# Nanobody replacements against an Exiguobacterium HPt domain-containing protein

The target was an HPt domain-containing protein from Exiguobacterium.

Target sequence: MPFFNEKKLAELRLIAGGDDVFLQKIGETYIAQFDRKFPELKEAVEAKDAEQTEKLAHLLKGASYSVAADDLADDFELLEKEAETGSVENAAGVLTRIEDCMTGFRKTWLNVFLEKKQ

Starting nanobody, numbered sequentially along the chain: QVQLQESGGGLVQPGSSLRLSCAASGFTFDSYDMHWVRQAPGKGPEWVSIIVGSLGVTNYATSVKGRFSISRDNPSKTLYLQMNSLRPEDSAVYYCARSPTLIVSGPGILSLLDYRGQGTQVTVSS

Predicted structure:
């Protein structure tokens, strides 16, 4: 049930010193990278390519921490750790949870910045 | 062991450009936010710029925005600062520094930097 939330976003704003233009750039860049790389990760899991799964999971884990999406980052870490052993057997369920979390992230992130434009 | 080594400083005239480099080793370069910080004689350190981890998003102190550009080359583990339209008040020792992957900019970042180099001197004088 843990998703990116408004409390995490408020913490990020405090750390960023209230620079909403910078935060917006970070969120937009993250969403674009997720949209580009997550399909590659799904394809690697389907192909049982543990090496590629580990690399892409590691990348998306780091990107998720950069936007305070810790729940997403934790799920990418699970994928990375399993793939490090050479296995992707449990990855499909984790990928589904990531998609659900990312749906929530997009909604929360975009709503915040649409409201700020007013 | 973490090492950061700056180079490219020098004595230049106002309005000139300089490009600073920072060679990094001993850590996973792409996993860290990288920064430039400067310190003029008798003054406290001043944060200059950040480039965020693998996302590559940048931000700058208002005193240098529009004149300075930060970049990184992750394969070569090198951080850069392009400094254009240099002014005498830009004279300082410039340090590259790292922080964990967190979105931090402005003065508060100084407490989060865990390593910095020995610095490179930039002197802007006529």
């Amino acid at each position: 049930m843990p998703f990116f939330n408004e409390k995490k976003l408020a913490e990020l704003r405090l750390i960023a010193g209230g620079d909403d233009v910078f935060l917006q750039k970070i969120g937009e860049t993250y969403i674009a990278q997720f949209d580009r790389k997550f399909p590659e990760l799904k394809e690697a899991v389907e192909a049982k390519d543990a090496e590629q799964t580990e690399k892409l999971a590691h990348l998306l884990k780091g990107a998720s921490y950069s936007v305070a999406a810790d729940d997403l980052a934790d799920d990418f870490e699970l994928l990375e750790k399993e793939a490090e052993t050479g296995s992707v057997e449990n990855a499909a369920g984790v990928l589904t949870r990531i998609e659900d979390c990312m749906t929530g992230f997009r909604k929360t992130w975009l709503n915040v910045f649409l409201e700020k434009k007013q | 062991q973490v090492q950061l080594q700056e180079s490219g400083g020098g004595l230049v005239q106002p309005g000139s450009s300089l490009r600073l480099s920072c060679a990094a080793s001993g850590f996973t370069f792409d996993s860290y936010d990288m920064h430039w910080v400067r310190q003029a004689p008798g003054k406290g350190p001043e944060w200059v710029s950040i480039i965020v981890g693998s996302l590559g998003v940048t931000n700058y102190a208002t005193s240098v925005k529009g004149r300075f550009s930060i970049s990184r080359d992750n394969p070569s583990k090198t951080l850069y600062l392009q400094m254009n339209s240099l002014r005498p008040e830009d004279s300082a020792v410039y340090y590259c520094a790292r922080s964990p992957t967190l979105i931090v900019s402005g003065p508060g970042i100084l407490s989060l930097l865990d390593y910095r180099g020995q610095g490179t001197q930039v002197t802007v004088s006529s």

All structures and changes in binding described here were predicted, not measured.

## 1. G106A and I109P

Neither Gly106 nor Ile109, both in the binder's CDR3, had a steady contact with the target. With both replaced, the modelled interface improved, and this mutant became the parent, the design on which further replacements were made.

Ala106 made no steady contact, and Pro109 only grazed target Leu14 and Ile15, but the pose shifted. Binder Asp33 gained a salt bridge to target Lys8, and binder Ile50 met target Ile15 as Val104 left it. Binder Asn59 moved its hydrogen bond from target Asp19 to the Ile15 backbone. Both replacements restrict backbone motion, so together they may have favored a different loop shape.

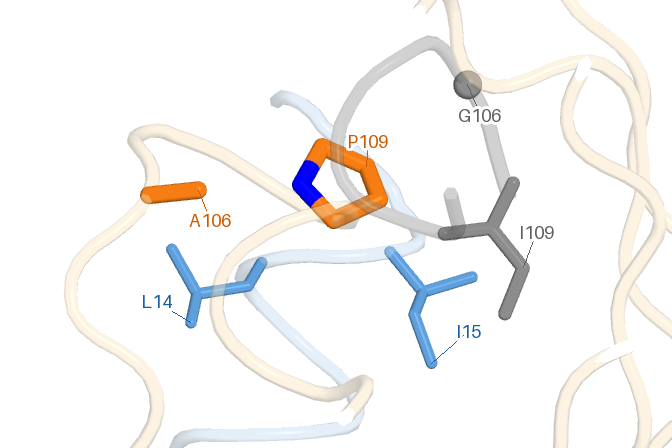
I109P and G106A with target Leu14 and Ile15, with old side chains in gray, new ones in orange and target residues in blue. Each close-up shows one of several predicted models, with close polar atoms joined by dashes; the text counts only contacts that most of the models share.

## 2. G53A, S54F and S99Q

In CDR2, Gly53 brushed target Ser66, while Ser54 lightly touched target Gln33, Leu59, Gly62, Ala63 and Ser66. Ser99 in CDR3 had no steady partner. The mutant came out ahead in the prediction and became the parent.

Ala53 and Phe54 made backbone hydrogen bonds to target Ser66 and Gln33, respectively, and Gln99 hydrogen-bonded to target Glu11. Phe54 also lay against target Leu59, Gly62 and Ala63, where the small glycine and alanine plausibly left room for a ring on the helix. The gain could not be assigned to any one replacement.

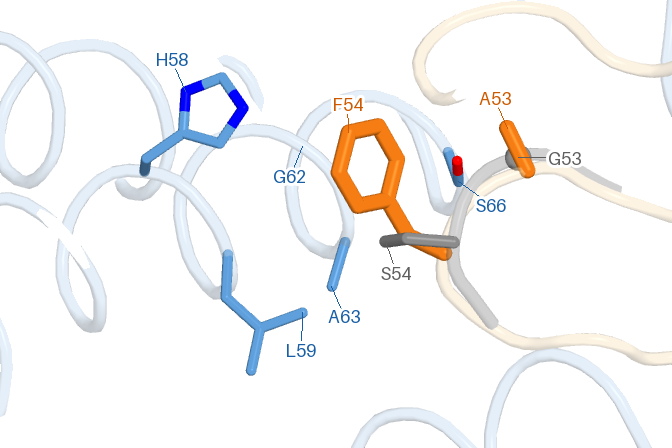
S54F and G53A with target His58, Leu59, Gly62, Ala63 and Ser66.

## 3. V52L, F54T and T58W

Within CDR2, Val52 rested on target Phe22 and Ile26, Phe54 covered target Leu59, Gly62 and Ala63, and Thr58 grazed target Phe22. The modelled interface deteriorated sharply, and the parent was kept.

No reliable pose emerged, so new contacts could not be read. Losing the ring at 54 or adding bulk at 52 and 58 could each have contributed.

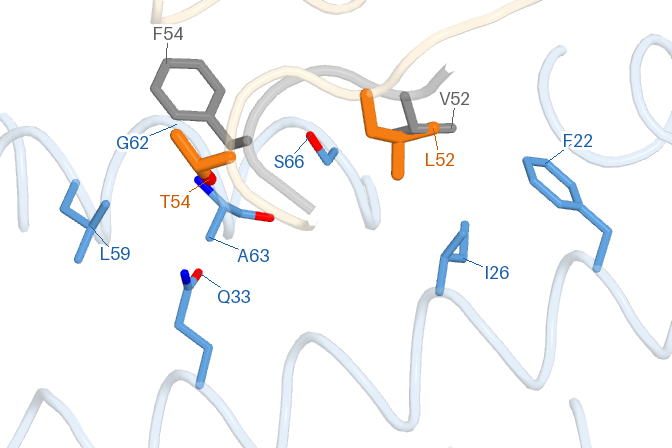
F54T and V52L with target Phe22, Ile26, Gln33, Leu59, Gly62, Ala63 and Ser66.

## 4. I103D

Ile103 in CDR3 lay against target Lys7 and Glu11. Replacing it left the prediction essentially unchanged, and the parent stayed.

Asp103 had no steady contact, but neighboring binder Leu102 gained packing and a backbone hydrogen bond with target Glu11. Either this compensated, or the isoleucine had contributed little.

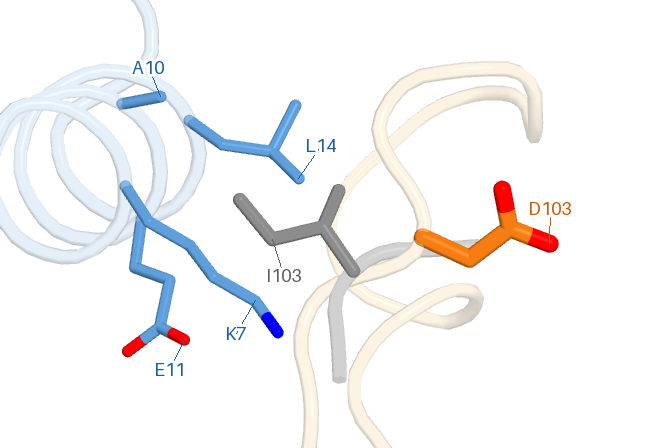
I103D with target Lys7, Ala10, Glu11 and Leu14.

## 5. V57T, I103G and S111R

Val57 in CDR2 sat among target Phe22, Lys25, Ile26 and Thr29. In CDR3, Ile103 contacted target Lys7 and Glu11, and Ser111 brushed target Leu14. This mutant came out far behind in the prediction and was dropped.

Thr57 lost target Thr29 but kept the other partners, Gly103 scarcely reached target Lys7, and Arg111 found no steady contact. A hydroxyl in the largely nonpolar site around 57 may have been costly, though a looser loop or the added charge could also have mattered.

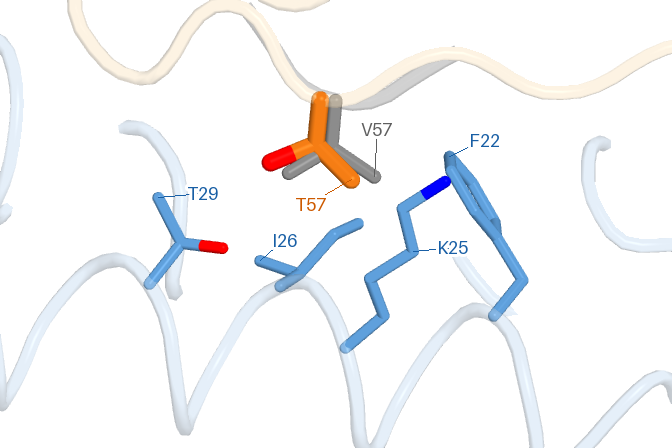
V57T with target Phe22, Lys25, Ile26 and Thr29.

## 6. Q99Y and P100Y

Gln99 in CDR3 hydrogen-bonded to target Glu11, which binder Pro100 touched lightly. In the prediction the mutant finished about level with the parent, and it was not adopted.

Tyr99 lost the hydrogen bond, while Tyr100 packed against target Leu14 and Ile15. Binder Ile50 gained target Phe22, but binder Ile103 and Leu112 lost their packing with target Lys7 and Ile15, respectively. Gains and losses apparently cancelled.

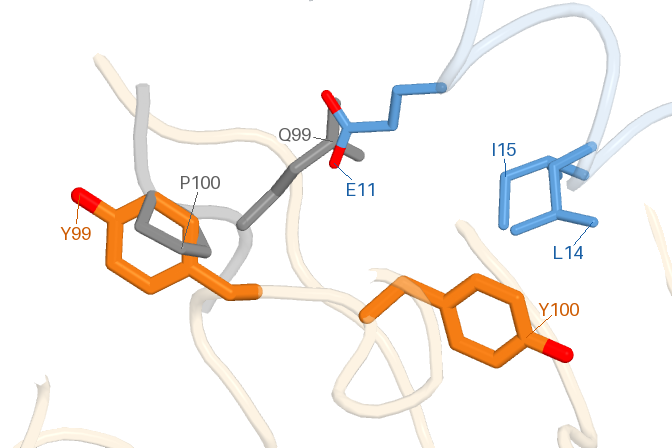
P100Y and Q99Y with target Glu11, Leu14 and Ile15, the old binder overlaid on the new pose.

## 7. A53K and I103N

Binder Ala53 made a backbone hydrogen bond to target Ser66, and Ile103 leaned on target Lys7 and Glu11. The modelled interface deteriorated, so the parent remained.

Lys53 and Asn103 only grazed target Ser66 and Lys7, respectively. Binder Val52 lost target Ile26, and Phe54 lost target Gln33 and Leu59. These losses clustered around 53, suggesting that the long lysine disturbed CDR2, although it was not tested alone.

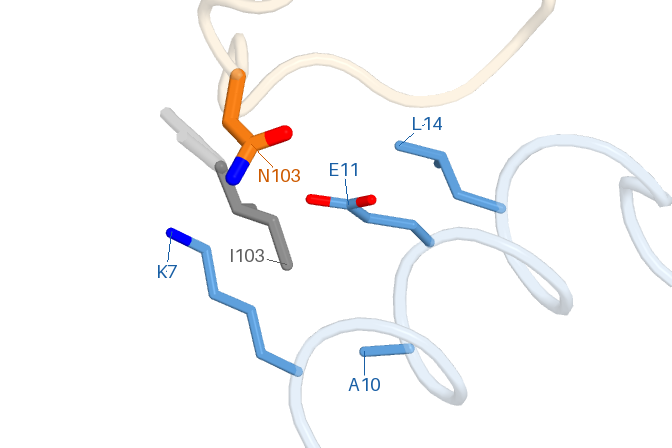
I103N with target Lys7, Ala10, Glu11 and Leu14.

## 8. D30E, F54N and L55F

Asp30 in CDR1 brushed target His58. In CDR2, Phe54 covered the patch around target Gly62, and Leu55 nestled among target Ile26, Thr29, Tyr30, Ala63 and Ser66. The prediction put this mutant far behind, and it was discarded.

It could not be placed on the target with confidence. Polar asparagine may have been a poor substitute for the ring at 54, and phenylalanine may have crowded the site at 55.

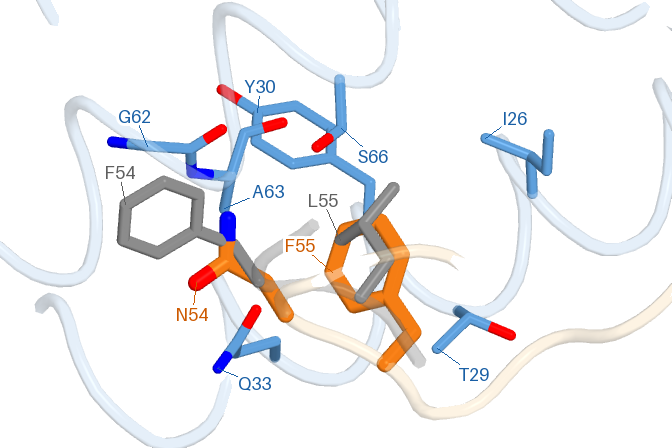
L55F and F54N with target Ile26, Thr29, Tyr30, Gln33, Gly62, Ala63 and Ser66.

## 9. T101R and I103N

In CDR3, Thr101 just reached target Glu11, and Ile103 packed against target Lys7 and Glu11. The modelled interface neither improved nor deteriorated appreciably, and the parent was retained.

Arg101 skimmed target Glu11 and Tyr65 without a salt bridge, Asn103 grazed Glu11, and binder Phe54 lost target Leu59. The tolerance of I103N here pointed further toward A53K as the problem in mutant 7.

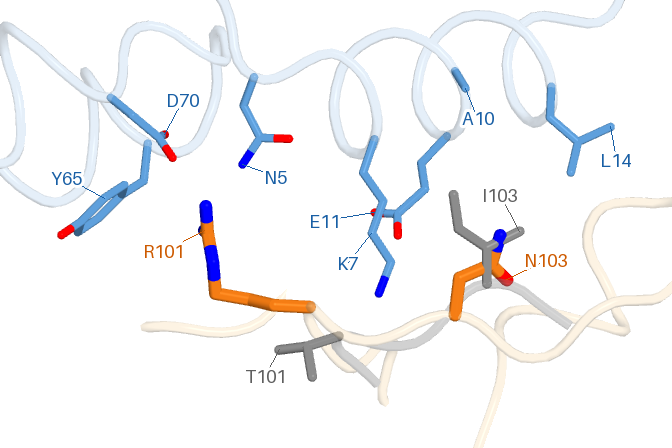
I103N and T101R with target residues including Lys7, Glu11 and Tyr65.

## 10. V52I

Val52 in CDR2 rested on target Phe22 and Ile26. With isoleucine there, the modelled interface improved, and the mutant became the parent.

Ile52 had the same partners, so the contacts alone did not explain the gain. Isoleucine keeps valine's branching next to the backbone and adds one carbon, which may have filled this hydrophobic site more snugly.

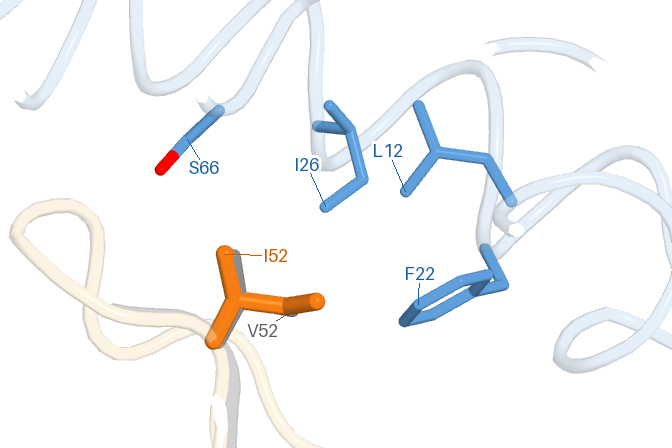
V52I with target Leu12, Phe22, Ile26 and Ser66.

## 11. I50Y and F54Q

Ile50 in CDR2 contacted target Ile15, while Phe54 covered target Leu59, Gly62 and Ala63 and made its backbone hydrogen bond to Gln33. The mutant fell far behind in the prediction and was set aside.

Tyr50 reached target Phe22 as well as Ile15, but Gln54 kept only target Gly62 and Ala63. Binder Ile52 lost Phe22, and binder Ala53 and Asn59 lost their hydrogen bonds. New contacts from binder Asp30 to target His58 and from Ile103 to target Glu11 evidently did not compensate. The tyrosine may have displaced Ile52, while glutamine probably covered the helix less well than a ring.

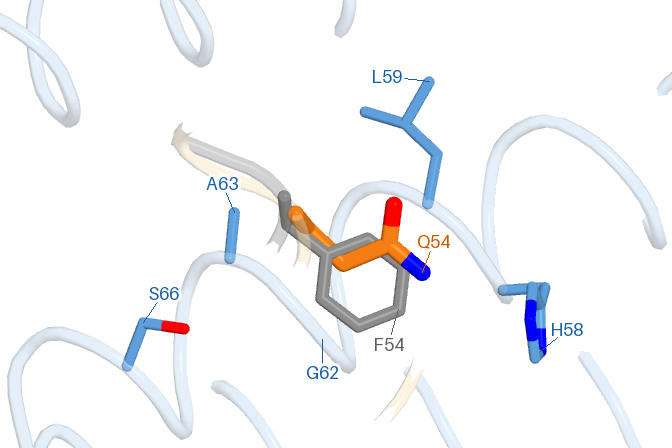
F54Q with target His58, Leu59, Gly62, Ala63 and Ser66.

## 12. F54G, Q99H and P109I

Binder Phe54 lay over the patch around target Gly62, Gln99 hydrogen-bonded to target Glu11, and Pro109 grazed target Leu14. A large deterioration of the modelled interface followed, and the parent stood.

Gly54 retained only a faint contact with target Gln33. His99 still hydrogen-bonded to Glu11, and Ile109 packed against Leu14. The missing ring was thus the likeliest cause, although losing proline could also have changed CDR3.

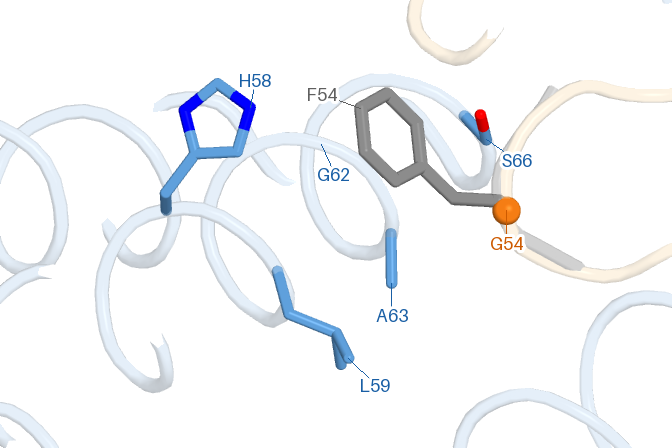
F54G with target His58, Leu59, Gly62, Ala63 and Ser66.

## 13. G108I

Gly108 in CDR3 made only glancing contact with target Leu14. The mutant came out far behind in the prediction and was not kept.

Ile108 merely brushed target Glu11 and Leu14, while binder Leu112 lost its packing against both. Binder Asn59 also lost its hydrogen bond to the target Ile15 backbone. Glycine probably allowed a loop shape or close approach that a bulky, branched residue could not.

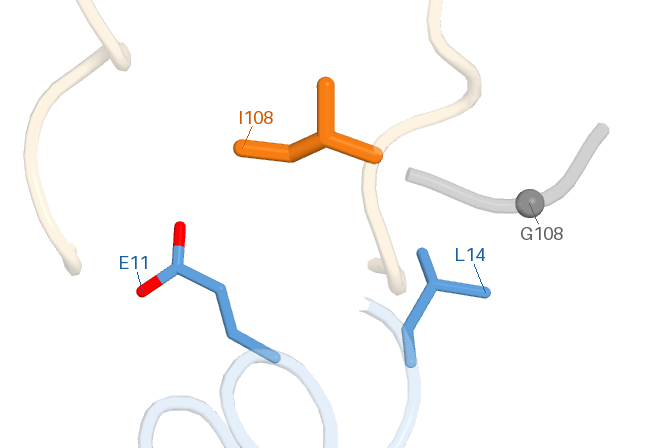
G108I with target Glu11 and Leu14, the old binder overlaid on the new pose.

## 14. L112Y

Leu112 in CDR3 lay across target Glu11, Leu14 and Ile15. With tyrosine in its place the modelled interface deteriorated, and the parent was kept.

Tyr112 only skimmed Ile15, and binder Asn59 again lost its hydrogen bond. The longer, flat side chain seemed unable to settle where leucine had fitted.

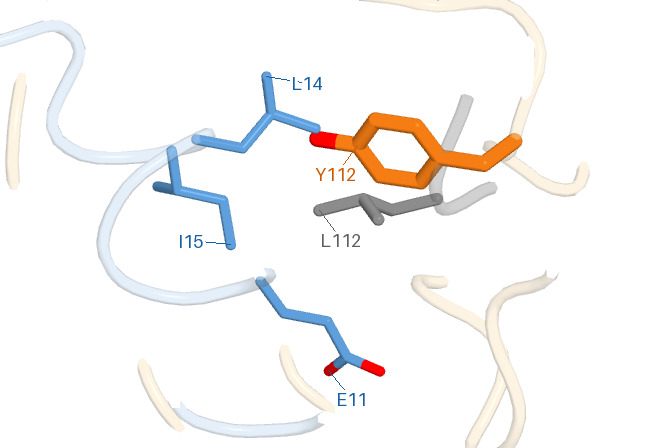
L112Y with target Glu11, Leu14 and Ile15.

## 15. S31D and I103P

In this parent, neither Ser31 in CDR1 nor Ile103 in CDR3 had a steady target contact. The prediction was about the same for the mutant, which was not carried forward.

Asp31 just reached target His58, and Pro103 had no steady partner, consistent with both positions being peripheral.

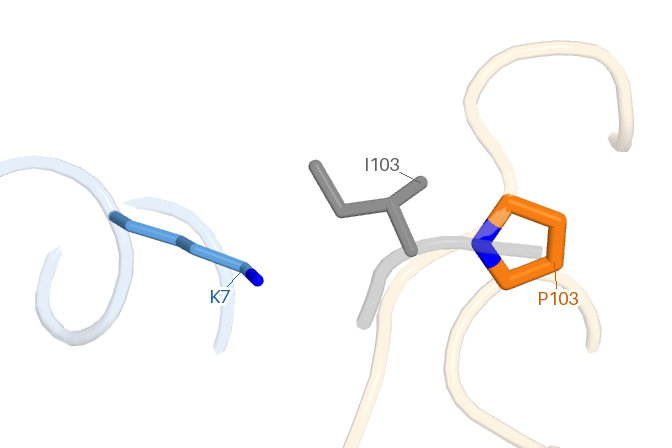
I103P with target Lys7.

## What the predictions favor

The best design was mutant 10, carrying V52I, G53A, S54F, S99Q, G106A and I109P. It came out far ahead of the starting nanobody in the prediction, with a confidently modelled interface.

Final sequence: QVQLQESGGGLVQPGSSLRLSCAASGFTFDSYDMHWVRQAPGKGPEWVSIIIAFLGVTNYATSVKGRFSISRDNPSKTLYLQMNSLRPEDSAVYYCARQPTLIVSAPGPLSLLDYRGQGTQVTVSS

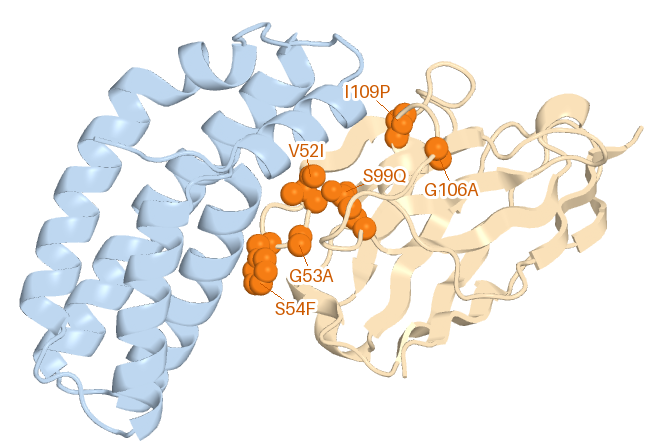
The whole final complex, with the target in pale blue, the binder in pale orange and side chains that differ from the start as orange spheres.

The predictions favored a largely hydrophobic CDR2 against the target's helices. Binder Ile50 met target Ile15, while Ile52, preferred over valine, joined Val57 on target Phe22 and Ile26. Binder Leu55 fitted among target Thr29, Tyr30, Ala63 and Ser66, and aromatic Phe54, beside a small Ala53, covered target Leu59, Gly62 and Ala63. In CDR3, aliphatic Leu112 covered target Glu11, Leu14 and Ile15.

Polar contacts surrounded this packing. The binder's acidic Asp33 paired with target Lys8, and its Asn59 and Gln99 amides bonded to the target Ile15 backbone and Glu11, respectively. Binder positions 53 and 54 added backbone hydrogen bonds to target Ser66 and Gln33.

The clearest replacements to avoid were G108I and L112Y, each tested alone. Every mutant that removed Phe54 fell far behind in the prediction, though always with other replacements, and the same caveat applied to the setbacks involving Lys53 and Thr57. Binder position 103 tolerated aspartate, asparagine and proline, but no mutant changed there offered a predicted gain.